# Mutating a nanobody against a bacterial methyltransferase

The target was a bacterial methylated-DNA--[protein]-cysteine S-methyltransferase: MASPFYAQVYALVRQIPPGKVMTYGQIAWLLDKPQGARAVGWALHQLTPEMDVPWQRVINAQGKCSTFLQLSSDYTQQERLEREGVLFDEKGVTDLQQYQWHPPNALIDAILNNV

The starting nanobody, numbered sequentially rather than by an antibody scheme, was: EVQLVESGGGLVQPGGSLTLSCAASGFTIRGYAMAWYRQAPGKKRELVAYISDTSIAIYMKSVKGRFTISRDNAKNSVYLQMNSLRAEDTAVYYCAADKAYDPTTYWGQGTLVTVSS

The two are predicted to dock like this:
Amino acid sequence: MASPFYAQVYALVRQIPPGKVMTYGQIAWLLDKPQGARAVGWALHQLTPEMDVPWQRVINAQGKCSTFLQLSSDYTQQERLEREGVLFDEKGVTDLQQYQWHPPNALIDAILNNV
Amino acid sequence: EVQLVESGGGLVQPGGSLTLSCAASGFTIRGYAMAWYRQAPGKKRELVAYISDTSIAIYMKSVKGRFTISRDNAKNSVYLQMNSLRAEDTAVYYCAADKAYDPTTYWGQGTLVTVSS
Repeated sequence: MASPFYAQVYALVRQIPPGKVMTYGQIAWLLDKPQGARAVGWALHQLTPEMDVPWQRVINAQGKCSTFLQLSSDYTQQERLEREGVLFDEKGVTDLQQYQWHPPNALIDAILNNV
Repeated sequence: EVQLVESGGGLVQPGGSLTLSCAASGFTIRGYAMAWYRQAPGKKRELVAYISDTSIAIYMKSVKGRFTISRDNAKNSVYLQMNSLRAEDTAVYYCAADKAYDPTTYWGQGTLVTVSS
């Protein structure tokens, strides 16, 4: 069952550039659900490969990948991000100040009003 | 100096068409998201159409299928083709440019579109 919120999450995540990430809480906040980080996670968990949503670009607020998103057995989420140029330290933590994407205002307006 | 200048507004009958243009100067629109907003008297400004720096478009529901946003980076311009116009489309239309990581939005001065019998 596709809710408007799930469709909005997918629309936003499709816009994240390769080599950049967003956090679950950031997405929830931008989409006017400031306590909806888990709902973002559930939306991403429902993805199929043909939907072509770059789910790997969504990580937690600690700068770490989540085991919650296992949509492929070929590469881990971290390996996919490393192939895009996102660096992780020995503990699997990335520098959000360097890699976190902050979308244009007009994109959020477009999604909230039209998706 | 950064400028966005809209043109193409005017008076048109219901069912008619207009093409709005937005010419940018003082910066290149390459790398910017571009959008058309509109504001009717007594109402809040609302997004009409959005186009990403890679030409992916999103439309407000009431204009989808009637309006088309496009960009021409070589001409440093953005366009809004408006077809099947209705009275509720009457508004001042504004071109806007904004970019990831930058809270600043550049705005044009607006062009008036009036849809009336």

All structures and effects on binding here were computed rather than measured, with each verdict resting on how a structure predictor rated the interface.

## Trial 1

The starting nanobody, the first reference, received two mutations: tyrosine 50 to isoleucine in CDR2 and alanine 100 to tryptophan in CDR3. Tyr50 had rested on the target's helical Ala106, Leu107 and Ala110, and Ala100 on its Trp101 and Pro104. The pair was predicted to bind much more weakly. No reliable complex emerged, and neither mutation could be singled out.

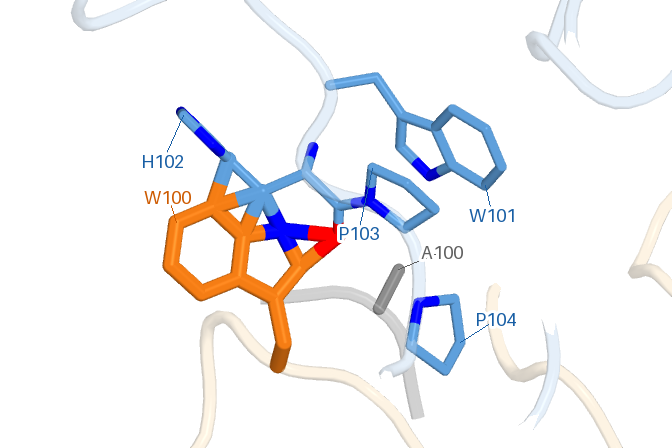
Alanine 100 to tryptophan, old side chain gray and new orange, with target Trp101 through Pro104 in blue. Here and below, any dashes link polar atoms that lie close in one sampled model; only those that persist from model to model count as bonds in the text.

## Trial 2

Tyrosine 50 to threonine changed only the residue lying against that target helix. The calculation strongly disfavored it and could not place the nanobody with confidence. Small, polar threonine probably covered the hydrophobic patch poorly.

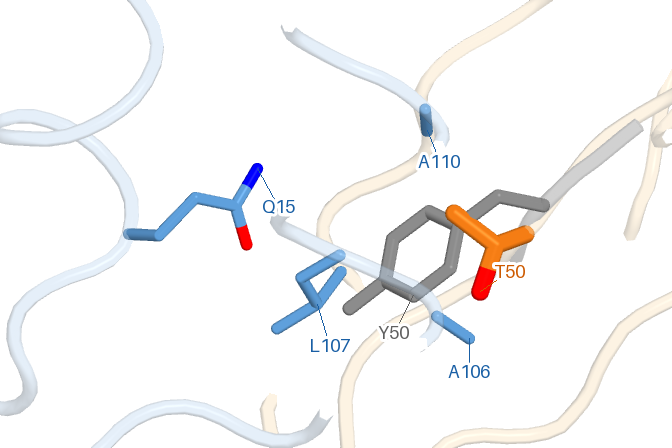
Tyrosine 50 to threonine beside target Ala106, Leu107 and Ala110.

## Trial 3

Serine 55 to glycine in CDR2 came with aspartate 98 to glutamate in CDR3. Ser55 had no consistent contact, while Asp98 touched target Pro104 and Asn105 and hydrogen-bonded to the backbone of Asn105 and Ala106. The result was a far poorer predicted binder, with no dependable pose. Either a looser CDR2 or a misplaced carboxylate could have been responsible.

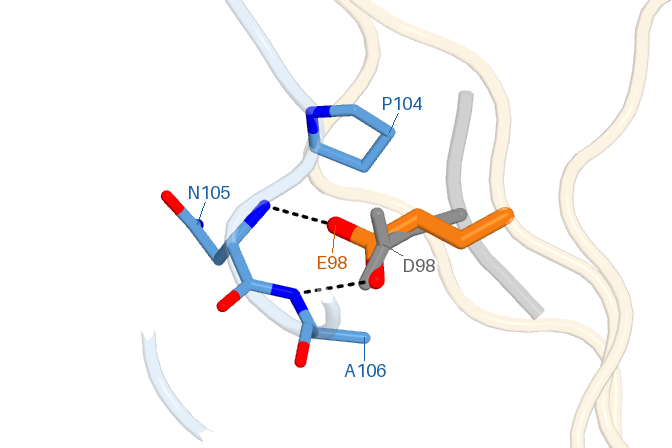
Aspartate 98 to glutamate near target Pro104, Asn105 and Ala106.

## Trial 4

Tyrosine 50 to isoleucine was paired with isoleucine 56 to valine, also in CDR2. Tyr50 had covered target Ala106, Leu107 and Ala110, while Ile56 only grazed target Gln15. This design was predicted to bind more tightly and became the reference.

Ile50 kept the Ala106 and Leu107 contacts, and Val56 settled against Gln15. Nearby, the binder's Ser52 gained a hydrogen bond to target Gln15, Thr54 reached target Pro17, and Ile58 reached target Ile111. The binder's Tyr37, Asp98 and Ala100 lost contacts with target Asp109, Asn105 and Pro104, respectively. Together, the smaller side chains may have let CDR2 sit closer.

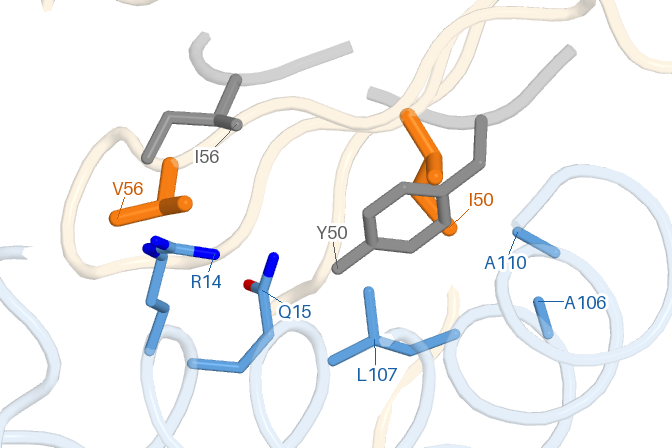
Tyrosine 50 to isoleucine and isoleucine 56 to valine, with target Gln15, Ala106 and Leu107.

## Trial 5

Aspartate 98 to glutamate was combined with tyrosine 101 to asparagine in CDR3. Asp98 had touched target Pro104 and Ala106, bonding to the latter's backbone, while Tyr101 lay against target His102 and hydrogen-bonded to it. Predicted binding was about the same, so the reference stayed. Glu98 preserved aspartate's contacts, but Asn101 made no lasting ones. The contacts did not explain why that loss was tolerated.

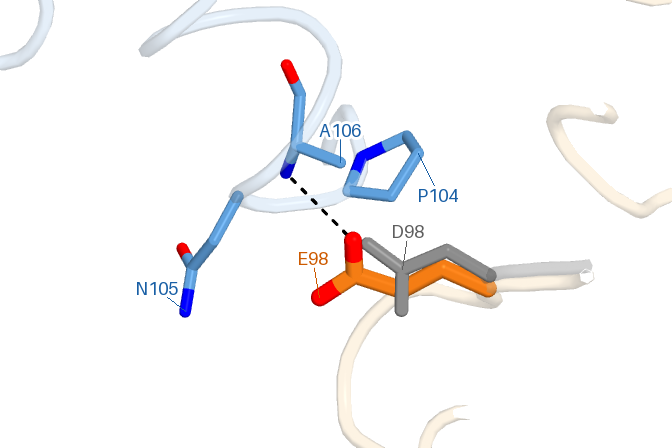
Aspartate 98 to glutamate alongside target Pro104 through Ala106.

## Trial 6

Alanine 100 to tryptophan replaced a methyl group that now touched target His102. The variant was predicted to bind far more weakly. Its placement was uncertain, but the bulky indole probably lacked room beside the target loop.

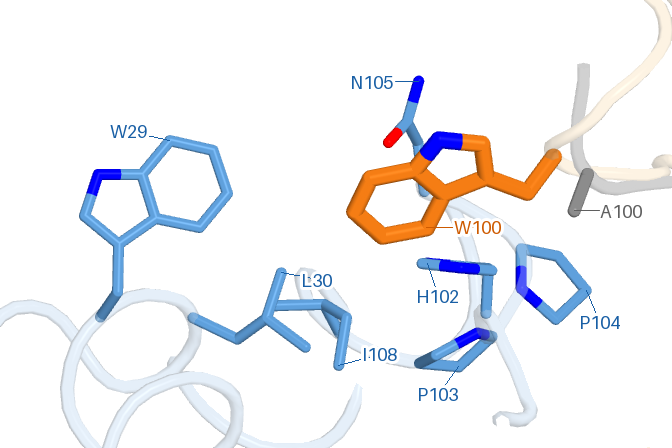
Alanine 100 to tryptophan amid target Trp29, Leu30 and His102 through Asn105.

## Trial 7

Isoleucine 50 to tryptophan and valine 56 to glutamine came together. Ile50 had contacted target Ala106 and Leu107, and Val56 target Gln15. The calculation heavily disfavored the pair and found no convincing complex. Crowding at 50, or extra length and polarity at 56, might have unseated CDR2.

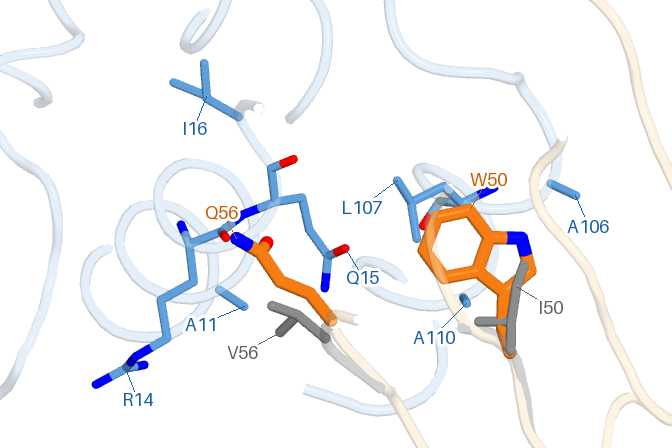
Isoleucine 50 to tryptophan and valine 56 to glutamine, overlaid on the reference pose near target Gln15, Ala106 and Leu107.

## Trial 8

Aspartate 98 to asparagine and tyrosine 101 to leucine altered the residues facing target Pro104, Ala106 and His102. The calculation showed no real preference, and neither mutation was kept. Asn98 hydrogen-bonded to the backbone of target Asn105 and Ala106, suggesting that a neutral acceptor could serve here. Leu101 merely brushed His102, and binder Ile58 lost contact with target Ala110.

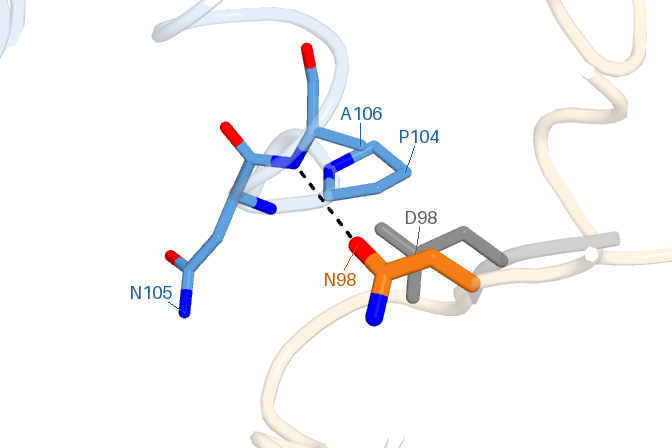
Aspartate 98 to asparagine with target Pro104, Asn105 and Ala106.

## Trial 9

Aspartate 98 to glutamate, alone this time, lengthened the side chain that touched target Pro104 and bonded to the Ala106 backbone. It gave a comparable predicted binder, leaving the reference in place. Glu98 retained only Pro104. Meanwhile, binder Ser52 bonded to the backbone of target Gln15, Thr54 reached that residue, and Val56 shifted from it to target Arg14, perhaps compensating. This cast suspicion on Gly55 in trial 3, although the reference had differed then.

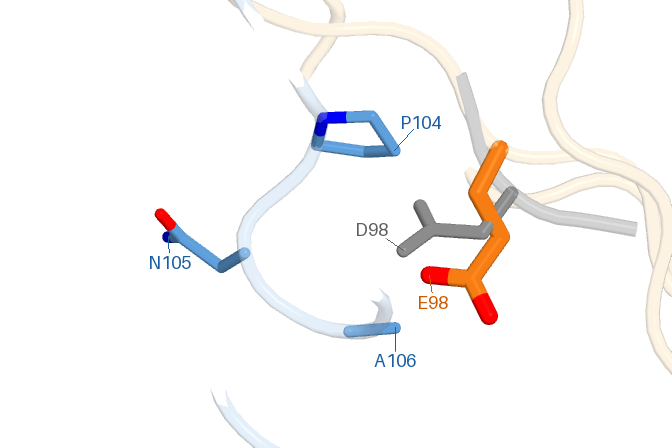
Aspartate 98 to glutamate facing target Pro104 through Ala106.

## Trial 10

Valine 56 to tyrosine put an aromatic ring where valine had met target Gln15. Much weaker binding was predicted, and no trustworthy pose was found. The ring was probably too large for a closely seated CDR2.

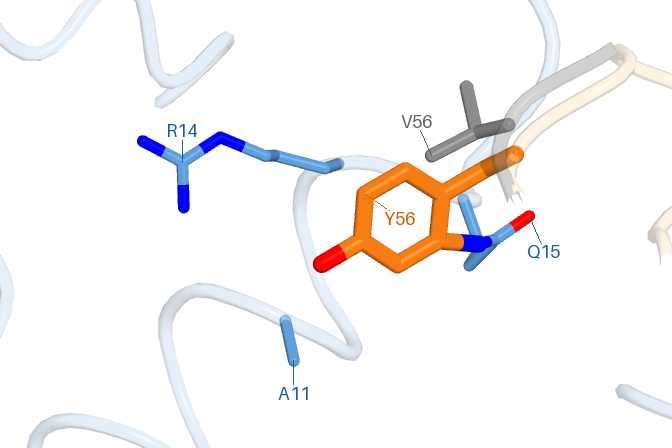
Valine 56 to tyrosine near target Ala11, Arg14 and Gln15.

## Trial 11

Lysine 99 to tryptophan changed a CDR3 residue that only skimmed target Pro104. This was a much poorer predicted binder. Trp99 made the same marginal contact, while binder Tyr101 lost its hydrogen bond to target His102. That bond had been dispensable in trials 5 and 8, so the contacts alone did not explain the drop.

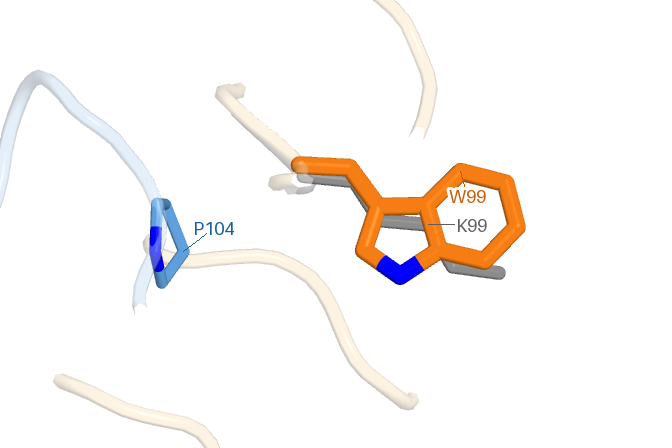
Lysine 99 to tryptophan beside target Pro104.

## Trial 12

Threonine 54 to tyrosine enlarged a CDR2 residue resting on target Pro17. Predicted binding hardly moved, and the reference was retained. Tyr54 spanned both Pro17 and Pro18, so this target loop apparently had room for a ring without rewarding it.

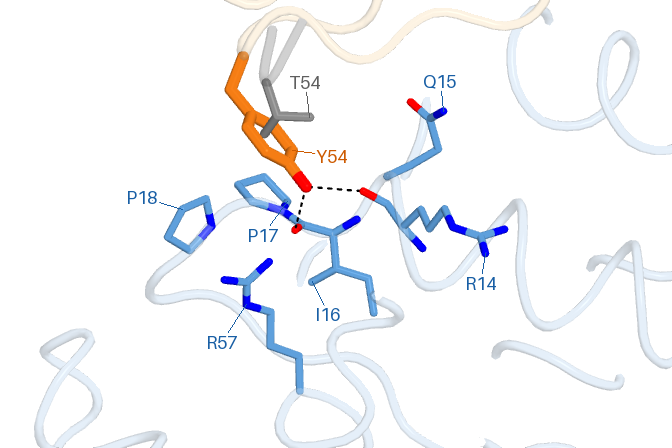
Threonine 54 to tyrosine with target Arg14 through Pro18.

## Trial 13

Isoleucine 58 to leucine moved a branch in the CDR2 side chain touching target Ala110 and Ile111. The calculation strongly disfavored the mutation, leaving the nanobody's position unresolved. Because these residues are similar in size and hydrophobicity, isoleucine's particular shape probably mattered.

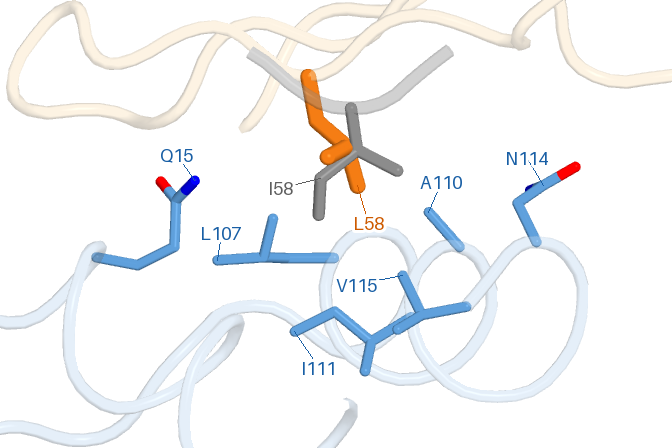
Isoleucine 58 to leucine near target Leu107, Ala110 and Ile111.

## Trial 14

Tyrosine 59 to asparagine in CDR2 accompanied alanine 100 to phenylalanine. Tyr59 had scarcely reached target Asn114, while Ala100 sat against target His102. The design was predicted to bind far more weakly and had no reliable pose. Bulk at 100 was a plausible cause, though losing Tyr59 could also have contributed.

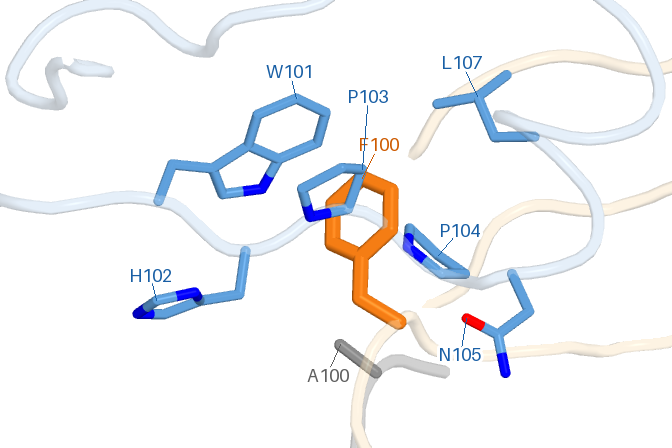
Alanine 100 to phenylalanine, overlaid on the reference pose beside target Trp101 through Asn105.

## Trial 15

Valine 56 to serine and alanine 100 to tryptophan changed the residues against target Gln15 and His102, respectively. A far poorer predicted binder resulted, with no clear docking position. Trp100 alone had been enough for that in trial 6, so serine's effect remained unknown.

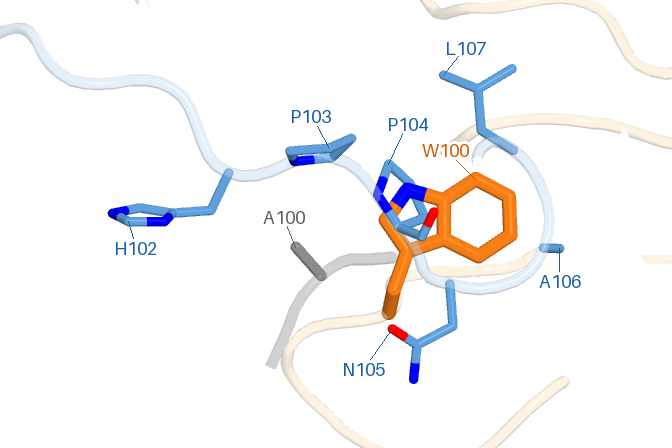
Alanine 100 to tryptophan, superimposed on the reference pose near target His102 through Leu107.

## Trial 16

Serine 52 to glycine removed a CDR2 side chain that hydrogen-bonded to target Gln15. The variant was predicted to bind much more tightly and became the reference. Gly52 made little contact with Gln15, but binder Thr54 gained a hydrogen bond to the backbone of target Arg14, and the Val56 backbone gained one to Gln15. Glycine's small size or flexibility probably let the loop settle into these bonds.

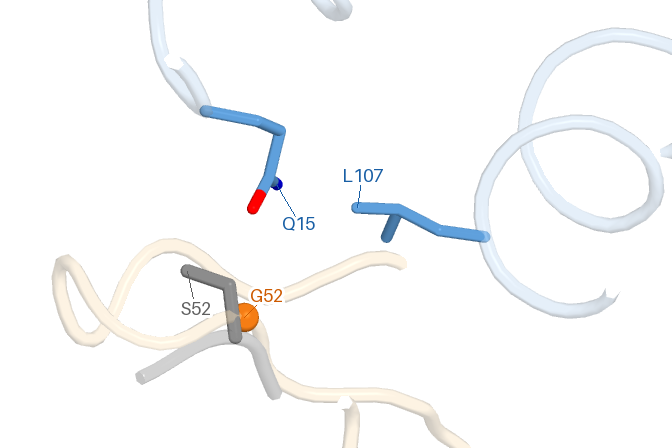
Serine 52 to glycine with target Gln15 and Leu107.

## What this target wants from a binder

The best design, a far better predicted binder than the start, had a confidently modelled interface. It carried tyrosine 50 to isoleucine, serine 52 to glycine and isoleucine 56 to valine: EVQLVESGGGLVQPGGSLTLSCAASGFTIRGYAMAWYRQAPGKKRELVAIIGDTSVAIYMKSVKGRFTISRDNAKNSVYLQMNSLRAEDTAVYYCAADKAYDPTTYWGQGTLVTVSS

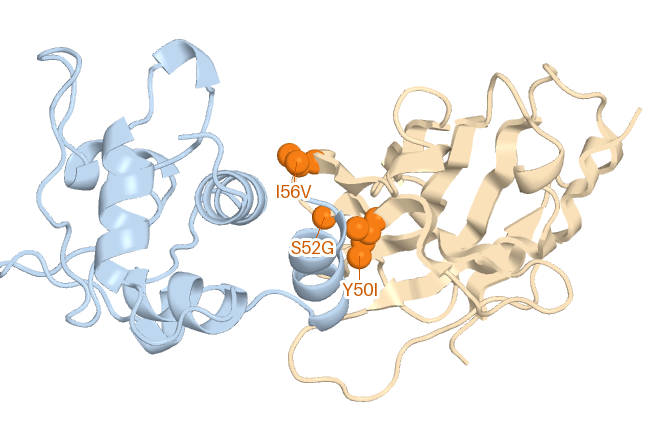
The final complex, with the target pale blue, the binder pale orange and the mutated side chains as orange spheres.

The predictions favored a compact CDR2 bridging two target patches. On the helix from Ala106 to Ile111, they favored branched hydrophobic side chains, the binder's Ile50 and Ile58, supported by framework Leu47. Around target Arg14 through Pro17, they favored glycine at binder position 52, with Thr54 and Val56 supplying packing and hydrogen bonds. Ile50 and Val56 were only ever favored as a pair.

Along target His102 through Ala106, the predictions favored keeping the binder's Ala100 small, while Ala33 in CDR1 contacted Pro104. Binder position 98 accepted aspartate, glutamate or asparagine, all hydrogen-bond acceptors, and positions 54 and 101 also tolerated change.

The calculation disfavored threonine at 50, leucine at 58, and the large aromatics tried at 56, 99 and 100. No enlarged side chain improved predicted binding, and both gains came from making residues smaller.